# Interface mutations in a minibinder against a Cytophagales nucleotidyl transferase domain

Target, a polymerase nucleotidyl transferase domain-containing protein from Cytophagales: MDGKQIKELLKANKEHLFVTYPLASLALFGSYAEGTEIEDSDVDILVEFKQPVGFEFIDLSIELENLLQKPVDLVTRQAIKPKLMPYITRQLYYV

Starting minibinder, 65 residues: SPILLRNYRREYRLLDNIVKRLQNLLALAIGNGDKEATKDARDSVADDKRARARAGAMVRELEAQ

Folding the sequences together gives this model.
Amino acid sequence: MDGKQIKELLKANKEHLFVTYPLASLALFGSYAEGTEIEDSDVDILVEFKQPVGFEFIDLSIELENLLQKPVDLVTRQAIKPKLMPYITRQLYYV
Amino acid sequence: SPILLRNYRREYRLLDNIVKRLQNLLALAIGNGDKEATKDARDSVADDKRARARAGAMVRELEAQ
């Protein structure tokens, strides 16, 4: 499954994800967003929640792995210090 | 609780992935001479290593039950 297919699958499930989890945003980044992925690449996903969460972060990671059938590296927007943001993401695909 | 143990094991894995990414970004920021990003990367590595250690301790505690 390539980056285009991942983007389409996330878009098709957007309403379900945003209803189920208190998401402010969800974005693909890294190799799948840039089109430089290899078969064993993890899917890098940046999430912003509307409020602090507990195990919803873990539940979301599990659901995304089940949806995409690939390992997911889920990173919260709140965990990224501002000066690191350009280093984390060169290209974002917002769902 | 098997669900709680599963959740802390996954939290540990996600934090471990983030620490590895941040260590790579720290090296890039140092190489670029970017003092502010270097400071942010060092702080984030330290913070997430501590969070990973807490998740690991929870895993060990729950495995001992």
């Amino acid at each position: 499954m390539d980056g285009k297919q991942i983007k389409e699958l996330l878009k098709a499930n957007k309403e379900h994800l945003f209803v189920t989890y208190p998401l402010a945003s969800l974005a693909l980044f890294g190799s799948y967003a840039e089109g430089t992925e290899i078969e064993d690449s993890d899917v890098d996903i940046l999430v912003e929640f509307k409020q602090p969460v507990g195990f919803e972060f873990i539940d979301l990671s599990i659901e995304l792995e089940n949806l995409l059938q690939k390992p997911v590296d889920l990173v919260t927007r709140q965990a990224i210090k501002p000066k690191l943001m350009p280093y984390i993401t060169r290209q974002l695909y917002y769902v | 609780s098997p669900i709680l143990l599963r959740n802390y094991r996954r939290e540990y894995r996600l934090l471990d992935n983030i620490v590895k990414r941040l260590q790579n970004l720290l090296a890039l920021a140092i190489g670029n001479g970017d003092k502010e990003a270097t400071k942010d990367a060092r702080d984030s590595v330290a913070d997430d290593k501590r969070a990973r250690a807490r998740a690991g301790a929870m895993v060990r505690e729950l495995e001992a039950q």

The site has three parts. The beginning of binder helix 1 lies on a hydrophobic patch of target Phe55, Phe57, Ile58 and Ile62, edged by Glu65. Its middle crosses the target's acidic Asp44 and Asp73. Its end, the following loop and helix 2 gather around target Lys83, Leu84, Tyr87 and Ile88.

All structures and outcomes here are computed predictions, untested by experiment. Each round mutates the running best binder, initially the starting design.

## Along helix 1 and the edge of helix 2

Round 1 is p.Asn7Met/p.Ser44Lys. Binder Asn7 rests against target Phe55 and Ile58, while Ser44 grazes target Lys81 and Leu84. With this pair, binding drops sharply, per model, and the variant is set aside. No reliable complex is predicted, so contacts cannot show which mutation is responsible.

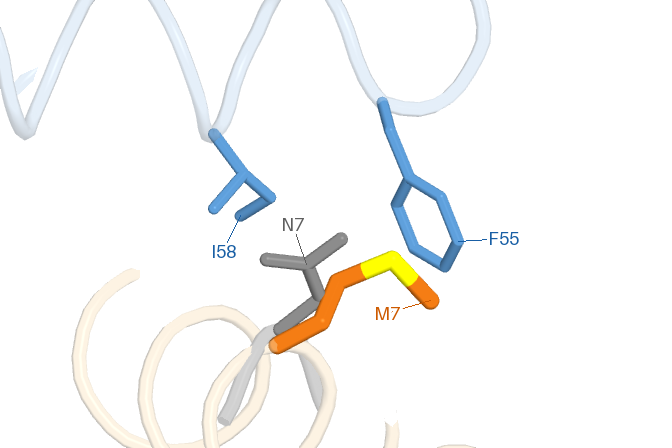
Binder p.Asn7Met overlaid on the earlier pose near target Phe55 and Ile58, with the old side chain gray, the new one orange and target residues blue. Throughout, dashed lines are the polar contacts of just the one model drawn; the text goes by what most predictions agree on, which may be fewer bonds.

Round 2, p.Leu14Gln/p.Leu25Pro, replaces two leucines: Leu14 touches target Phe57, and Leu25 touches target Tyr87 and Ile88. Should the pair be adopted, the target is expected to be held far more weakly. The binder has no dependable placement. Either added polarity at position 14 or a proline within the helix could account for this.

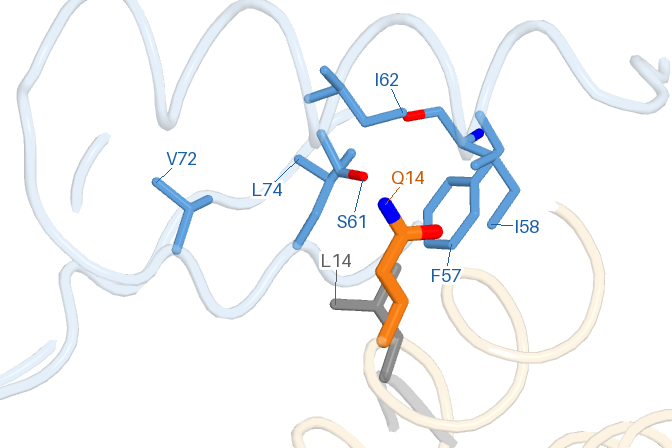
Binder p.Leu14Gln overlaid on the earlier pose, near target Phe57, Ile58 and Leu74.

Round 3 takes p.Leu25Pro alone, at the same contact with target Tyr87 and Ile88. The predicted binding verdict is much worsened, again without a credible complex. Proline is thus damaging by itself, probably because it lacks the backbone amide hydrogen that a helix needs.

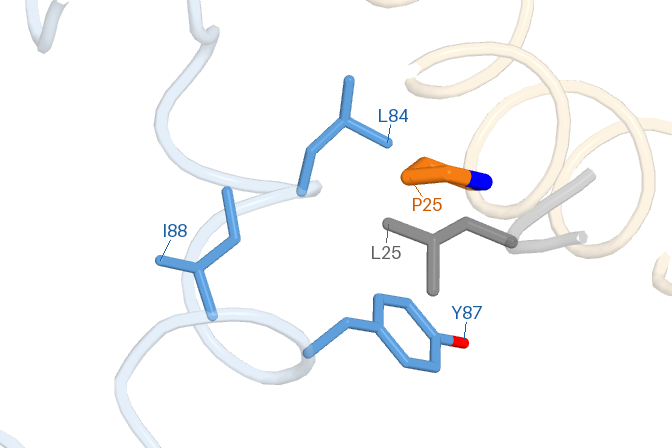
Binder p.Leu25Pro beside target Leu84, Tyr87 and Ile88.

Round 4 is p.Asn17Met/p.Asp47Val. Binder Asn17 lies against target Asp73 and hydrogen-bonds to it, while Asp47 only brushes target Lys81. Judged against the running best, the variant's modelled hold is far looser. Its placement is uncertain. Methionine cannot supply that hydrogen bond, a plausible cause, although the valine may contribute.

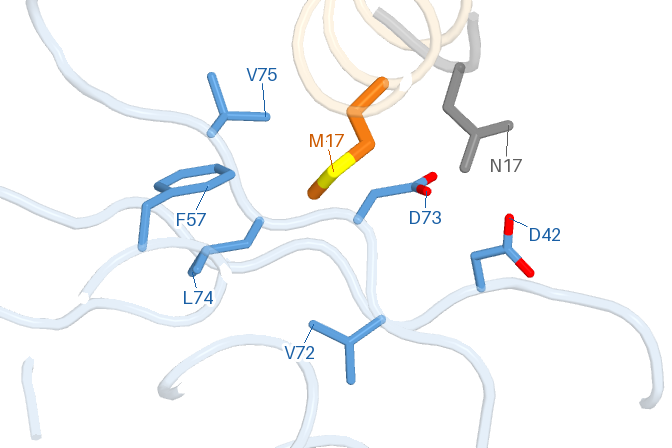
Binder p.Asn17Met near target Asp42, Phe57, Asp73 and Val75.

Round 5, p.Leu14Ser, changes only the leucine that meets target Phe57. Binding falls steeply, per model, and no trustworthy arrangement emerges. Small, polar serine probably leaves the aromatic ring uncovered, and it also favors helices less than leucine does.

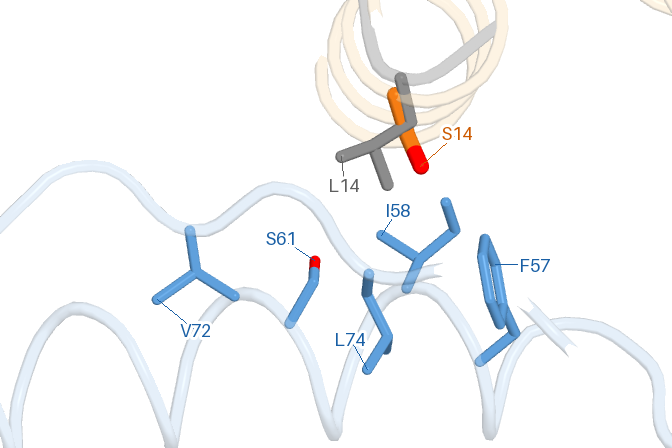
Binder p.Leu14Ser overlaid on the earlier pose, near target Phe57, Val72 and Leu74.

## The patch around target Ile58

Round 6 is p.Asn7Asp/p.Arg10Thr. Binder Asn7 contacts target Phe55 and Ile58; Arg10 lies across target Ile58 and Ile62 and forms a salt bridge with Glu65. Should both be adopted, the target is predicted to be held much more weakly. The new contacts cannot be read with confidence. A charge beside nonpolar residues may be costly, as may threonine's short reach.

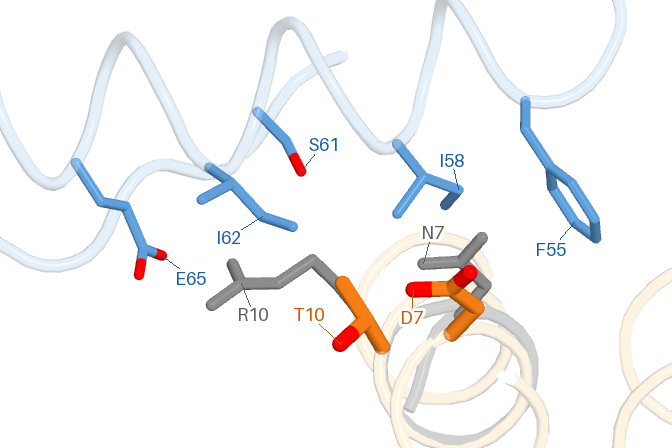
Binder p.Asn7Asp/p.Arg10Thr overlaid on the earlier pose, near target Phe55, Ile58, Ile62 and Glu65.

Round 7, p.Glu11Asp/p.Leu14Phe, shortens a glutamate that skims target Ile58 and enlarges the leucine on target Phe57. The computed binding verdict is greatly worsened, and the starting design remains the running best. No convincing complex forms in the model. The ring may be too bulky, or aspartate may weaken the helix; the pair does not separate these explanations.

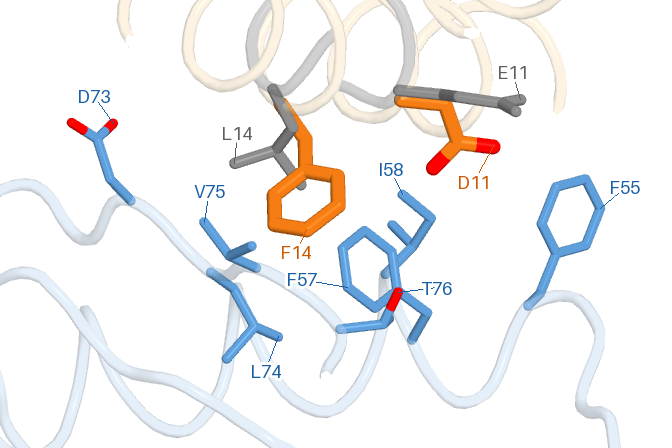
Binder p.Glu11Asp/p.Leu14Phe overlaid on the earlier pose, near target Phe55, Phe57, Ile58 and Leu74.

Round 8 is p.Arg10Ile/p.Glu11Leu. Binder Arg10 touches target Ile58 and Ile62 and pairs with Glu65, while Glu11 hardly reaches target Ile58. Against the running best, the variant's predicted hold is firmer, and both mutations are carried forward. Ile10 keeps both isoleucine contacts but gives up the salt bridge, and Leu11 now sits against target Ile58. Fuller nonpolar coverage seems to outweigh the lost charge pair, though neither mutation can be credited alone.

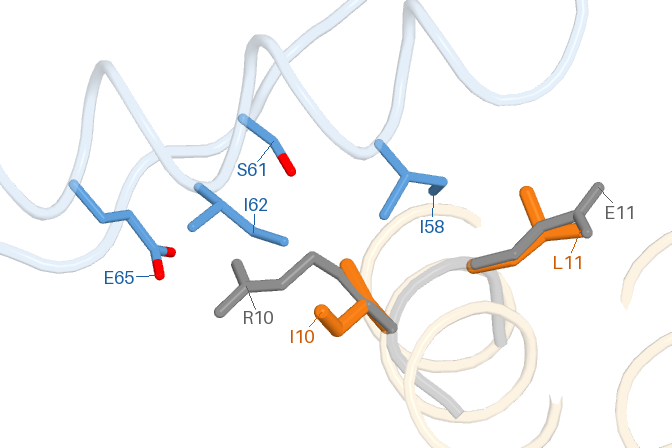
Binder p.Arg10Ile/p.Glu11Leu beside target Ile58, Ser61, Ile62 and Glu65.

## The surface around target Tyr87

Round 9, p.Leu25Val, trims the side chain that meets target Tyr87 and Ile88. Binding rises greatly, per model, and the variant becomes the running best. Val25 contacts target Leu84 and Tyr87. Binder Ala29 now reaches target Tyr87 and binder Arg21 reaches target Ile88, while binder Asp40 loses its packing and backbone hydrogen bond with target Lys83. The shorter side chain may let this end of the helix settle closer.

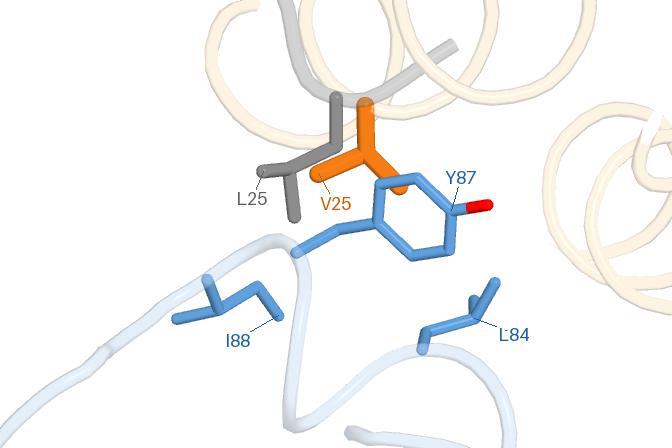
Binder p.Leu25Val beside target Leu84, Tyr87 and Ile88.

Round 10 is p.Asp34Leu/p.Ala37Met. Both original residues touch target Tyr87, and Asp34, in the binder's loop, also hydrogen-bonds to it. Should the pair be adopted, the target is expected to be held far more weakly. The model finds no reliable placement. Loss of the hydrogen bond, a disturbed loop or crowding by methionine could each be involved.

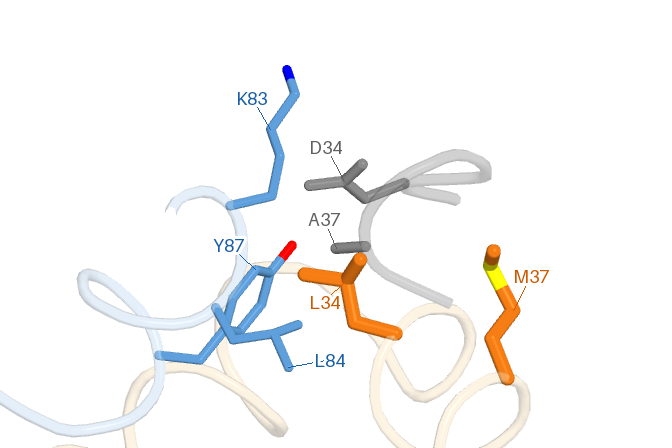
Binder p.Asp34Leu/p.Ala37Met overlaid on the earlier pose, near target Lys83, Leu84 and Tyr87.

Round 11, p.Ala37Tyr/p.Asp43Glu, alters helix 2, where Ala37 rests on target Tyr87 and Asp43 grazes target Lys81. The predicted binding verdict is much worsened, with the bound geometry unresolved. Tyrosine in a space occupied by a methyl group is a likelier cause than the conservative peripheral change, but it is not tested alone.

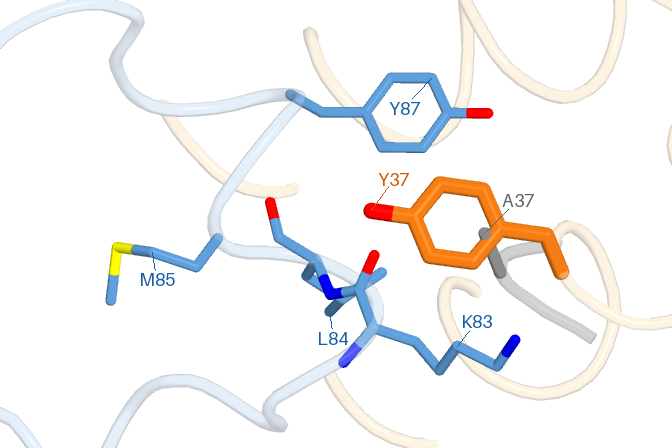
Binder p.Ala37Tyr overlaid on the earlier pose, near target Lys83, Leu84, Met85 and Tyr87.

Round 12, p.Ala37Met/p.Ser44Tyr, enlarges the alanine on target Tyr87 and the serine at the fringe of target Lys81 and Leu84. Judged against the running best, the modelled hold is far looser. Met37 touches target Lys83, Leu84 and Tyr87, Tyr44 touches target Lys81 and Leu84, and binder Asp40 gains a salt bridge to target Lys83. However, binder Arg21, Val25 and Asp34 lose packing against target Ile88, Leu84 and Tyr87, respectively. The added bulk may prop the surfaces apart, making local contacts at the expense of more useful ones.

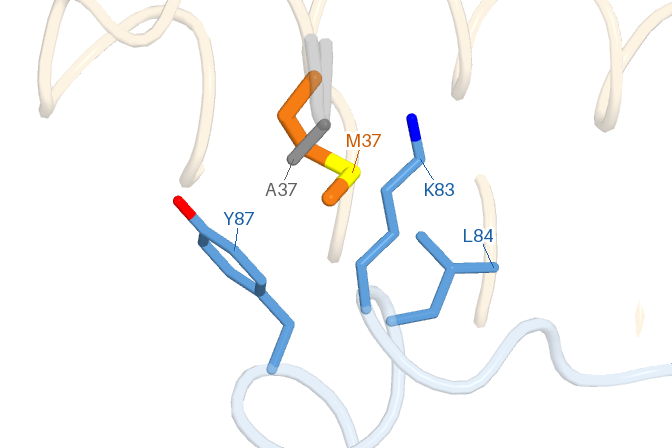
Binder p.Ala37Met beside target Lys83, Leu84 and Tyr87.

Round 13 is p.Leu22His/p.Glu36Asp. Binder Leu22 lightly touches target Leu84 and Ile88, while Glu36 lies against target Lys83 in a salt bridge. With this pair, binding rises, per model, and both mutations are kept. Asp36 preserves the salt bridge, His22 only skims target Ala79, Ile80 and Leu84, and binder Val25 adds target Ile88. A subtle repacking is possible, but the contacts do not clearly explain the gain or assign it to either mutation.

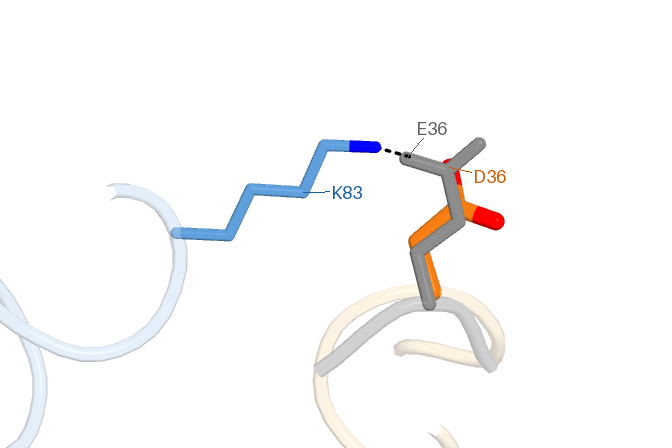
Binder p.Glu36Asp beside target Lys83.

## The acidic centre and its flanks

Round 14 is p.Arg21Met/p.Asp34Asn. Binder Arg21 forms salt bridges with target Asp44 and Asp73 and contacts Phe29 and Ile88; binder Asp34 touches and hydrogen-bonds to target Tyr87. Should both be adopted, the target is predicted to be held more weakly, so neither is kept. Met21 meets target Ile80 and Ile88, and Asn34 retains only the hydrogen bond. The missing salt bridges are the likeliest cost, although the loop change may share in it.

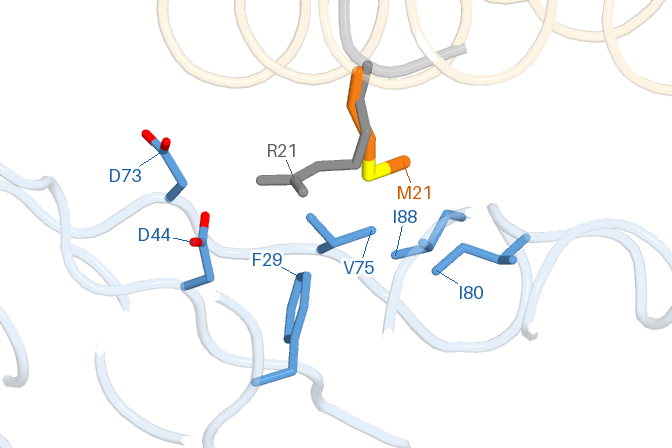
Binder p.Arg21Met among target Phe29, Asp44, Asp73, Ile80 and Ile88.

Round 15, p.Val25Ala/p.Ala37Ile, shrinks the valine on target Leu84, Tyr87 and Ile88 and enlarges the alanine on Tyr87. The computed binding verdict is steady, and the running best is unchanged. Ala25 keeps only target Tyr87, while Ile37 reaches target Lys83 and Tyr87. Binder Ala29, Asp34 and Asp36 lose packing nearby, and Leu14 gains contact with target Asp73. The opposite changes in volume may compensate for each other.

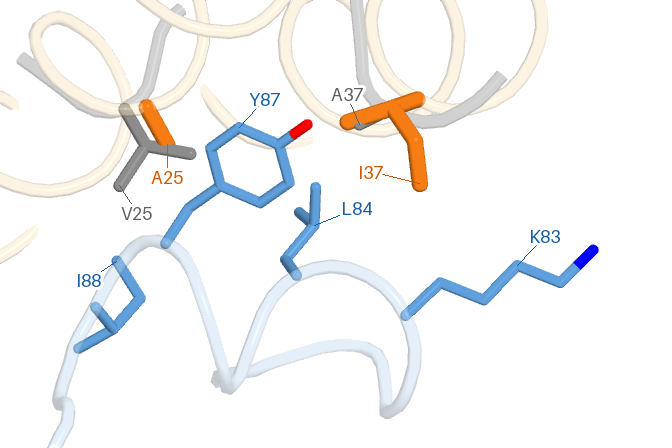
Binder p.Val25Ala/p.Ala37Ile beside target Lys83, Leu84, Tyr87 and Ile88.

Round 16 is p.Ile10Gln/p.Asp36Glu. Binder Ile10 covers target Ile58 and Ile62, and Asp36 pairs with target Lys83. Against the running best, the predicted hold is far looser, and no dependable complex results. Because Glu36 makes the same salt bridge in earlier designs, suspicion falls mainly on Gln10, which offers less nonpolar surface than isoleucine or the long stem of arginine.

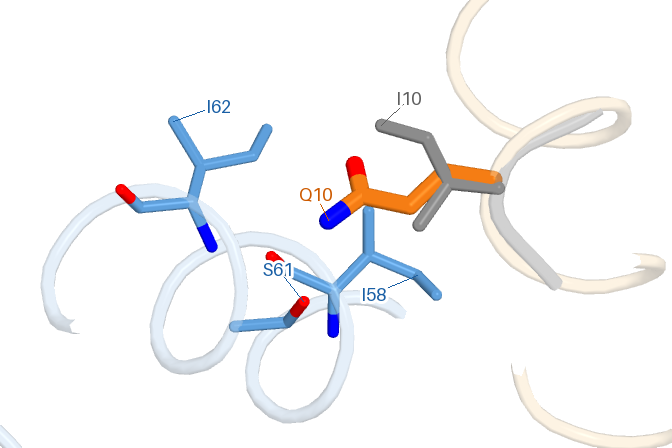
Binder p.Ile10Gln overlaid on the earlier pose, near target Ile58, Ser61 and Ile62.

Round 17, p.Arg21Lys, replaces the arginine that bridges target Asp44 and Asp73 and touches Phe29 and Ile88. Binding holds about steady, per model, and arginine stays. Lys21 keeps both salt bridges and the contact with target Phe29, exchanging Ile88 for Val75. A positive charge on a long side chain appears to matter more than the particular charged group.

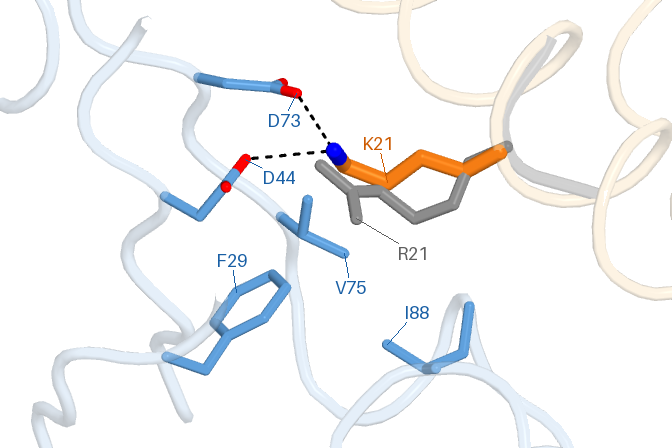
Binder p.Arg21Lys among target Phe29, Asp44, Asp73, Val75 and Ile88.

## The whole interface

The best design of the series carries p.Arg10Ile/p.Glu11Leu/p.Leu22His/p.Leu25Val/p.Glu36Asp. It ranks far above the start in predicted binding, and its interface is modelled with confidence.

Its sequence: SPILLRNYRILYRLLDNIVKRHQNVLALAIGNGDKDATKDARDSVADDKRARARAGAMVRELEAQ

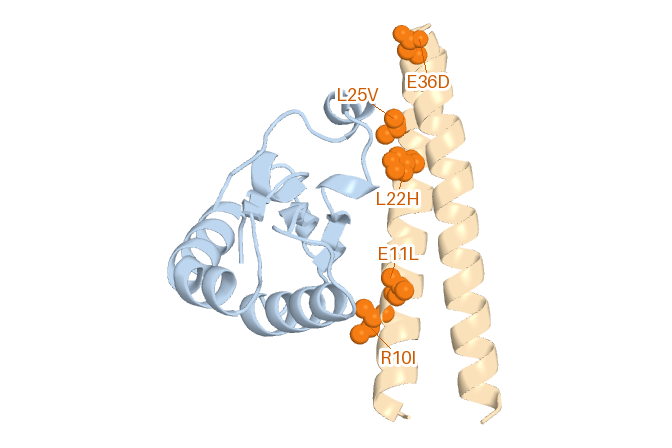
The final complex, with the target pale blue, the binder pale orange and side chains that differ from the start as orange spheres.

On the patch around target Ile58, the predictions favor medium-sized aliphatic side chains: binder Ile10 and Leu11 over Ile58, and Leu14 on target Phe57. Binder Leu4, Asn7 and Tyr8 cover target Phe55, and Arg13 pairs with target Glu65. At the centre, they favor arginine or lysine at binder position 21 for target Asp44 and Asp73, with binder Asn17 alongside.

Around target Leu84 and Tyr87, they favor a compact binder surface of Val25, Leu28 and alanines 29, 37 and 41. Binder Asp34 supplies a hydrogen bond to target Tyr87, an acidic residue at 36 meets target Lys83, and Asp40 rests on target Lys81 and Leu84.

The predictions disfavor proline at binder position 25 and serine at 14. On the weaker evidence of paired mutations, they also disfavor threonine or glutamine at 10, loss of the charge at 21, and methionine or tyrosine at 37, although isoleucine is tolerated there when position 25 shrinks with it.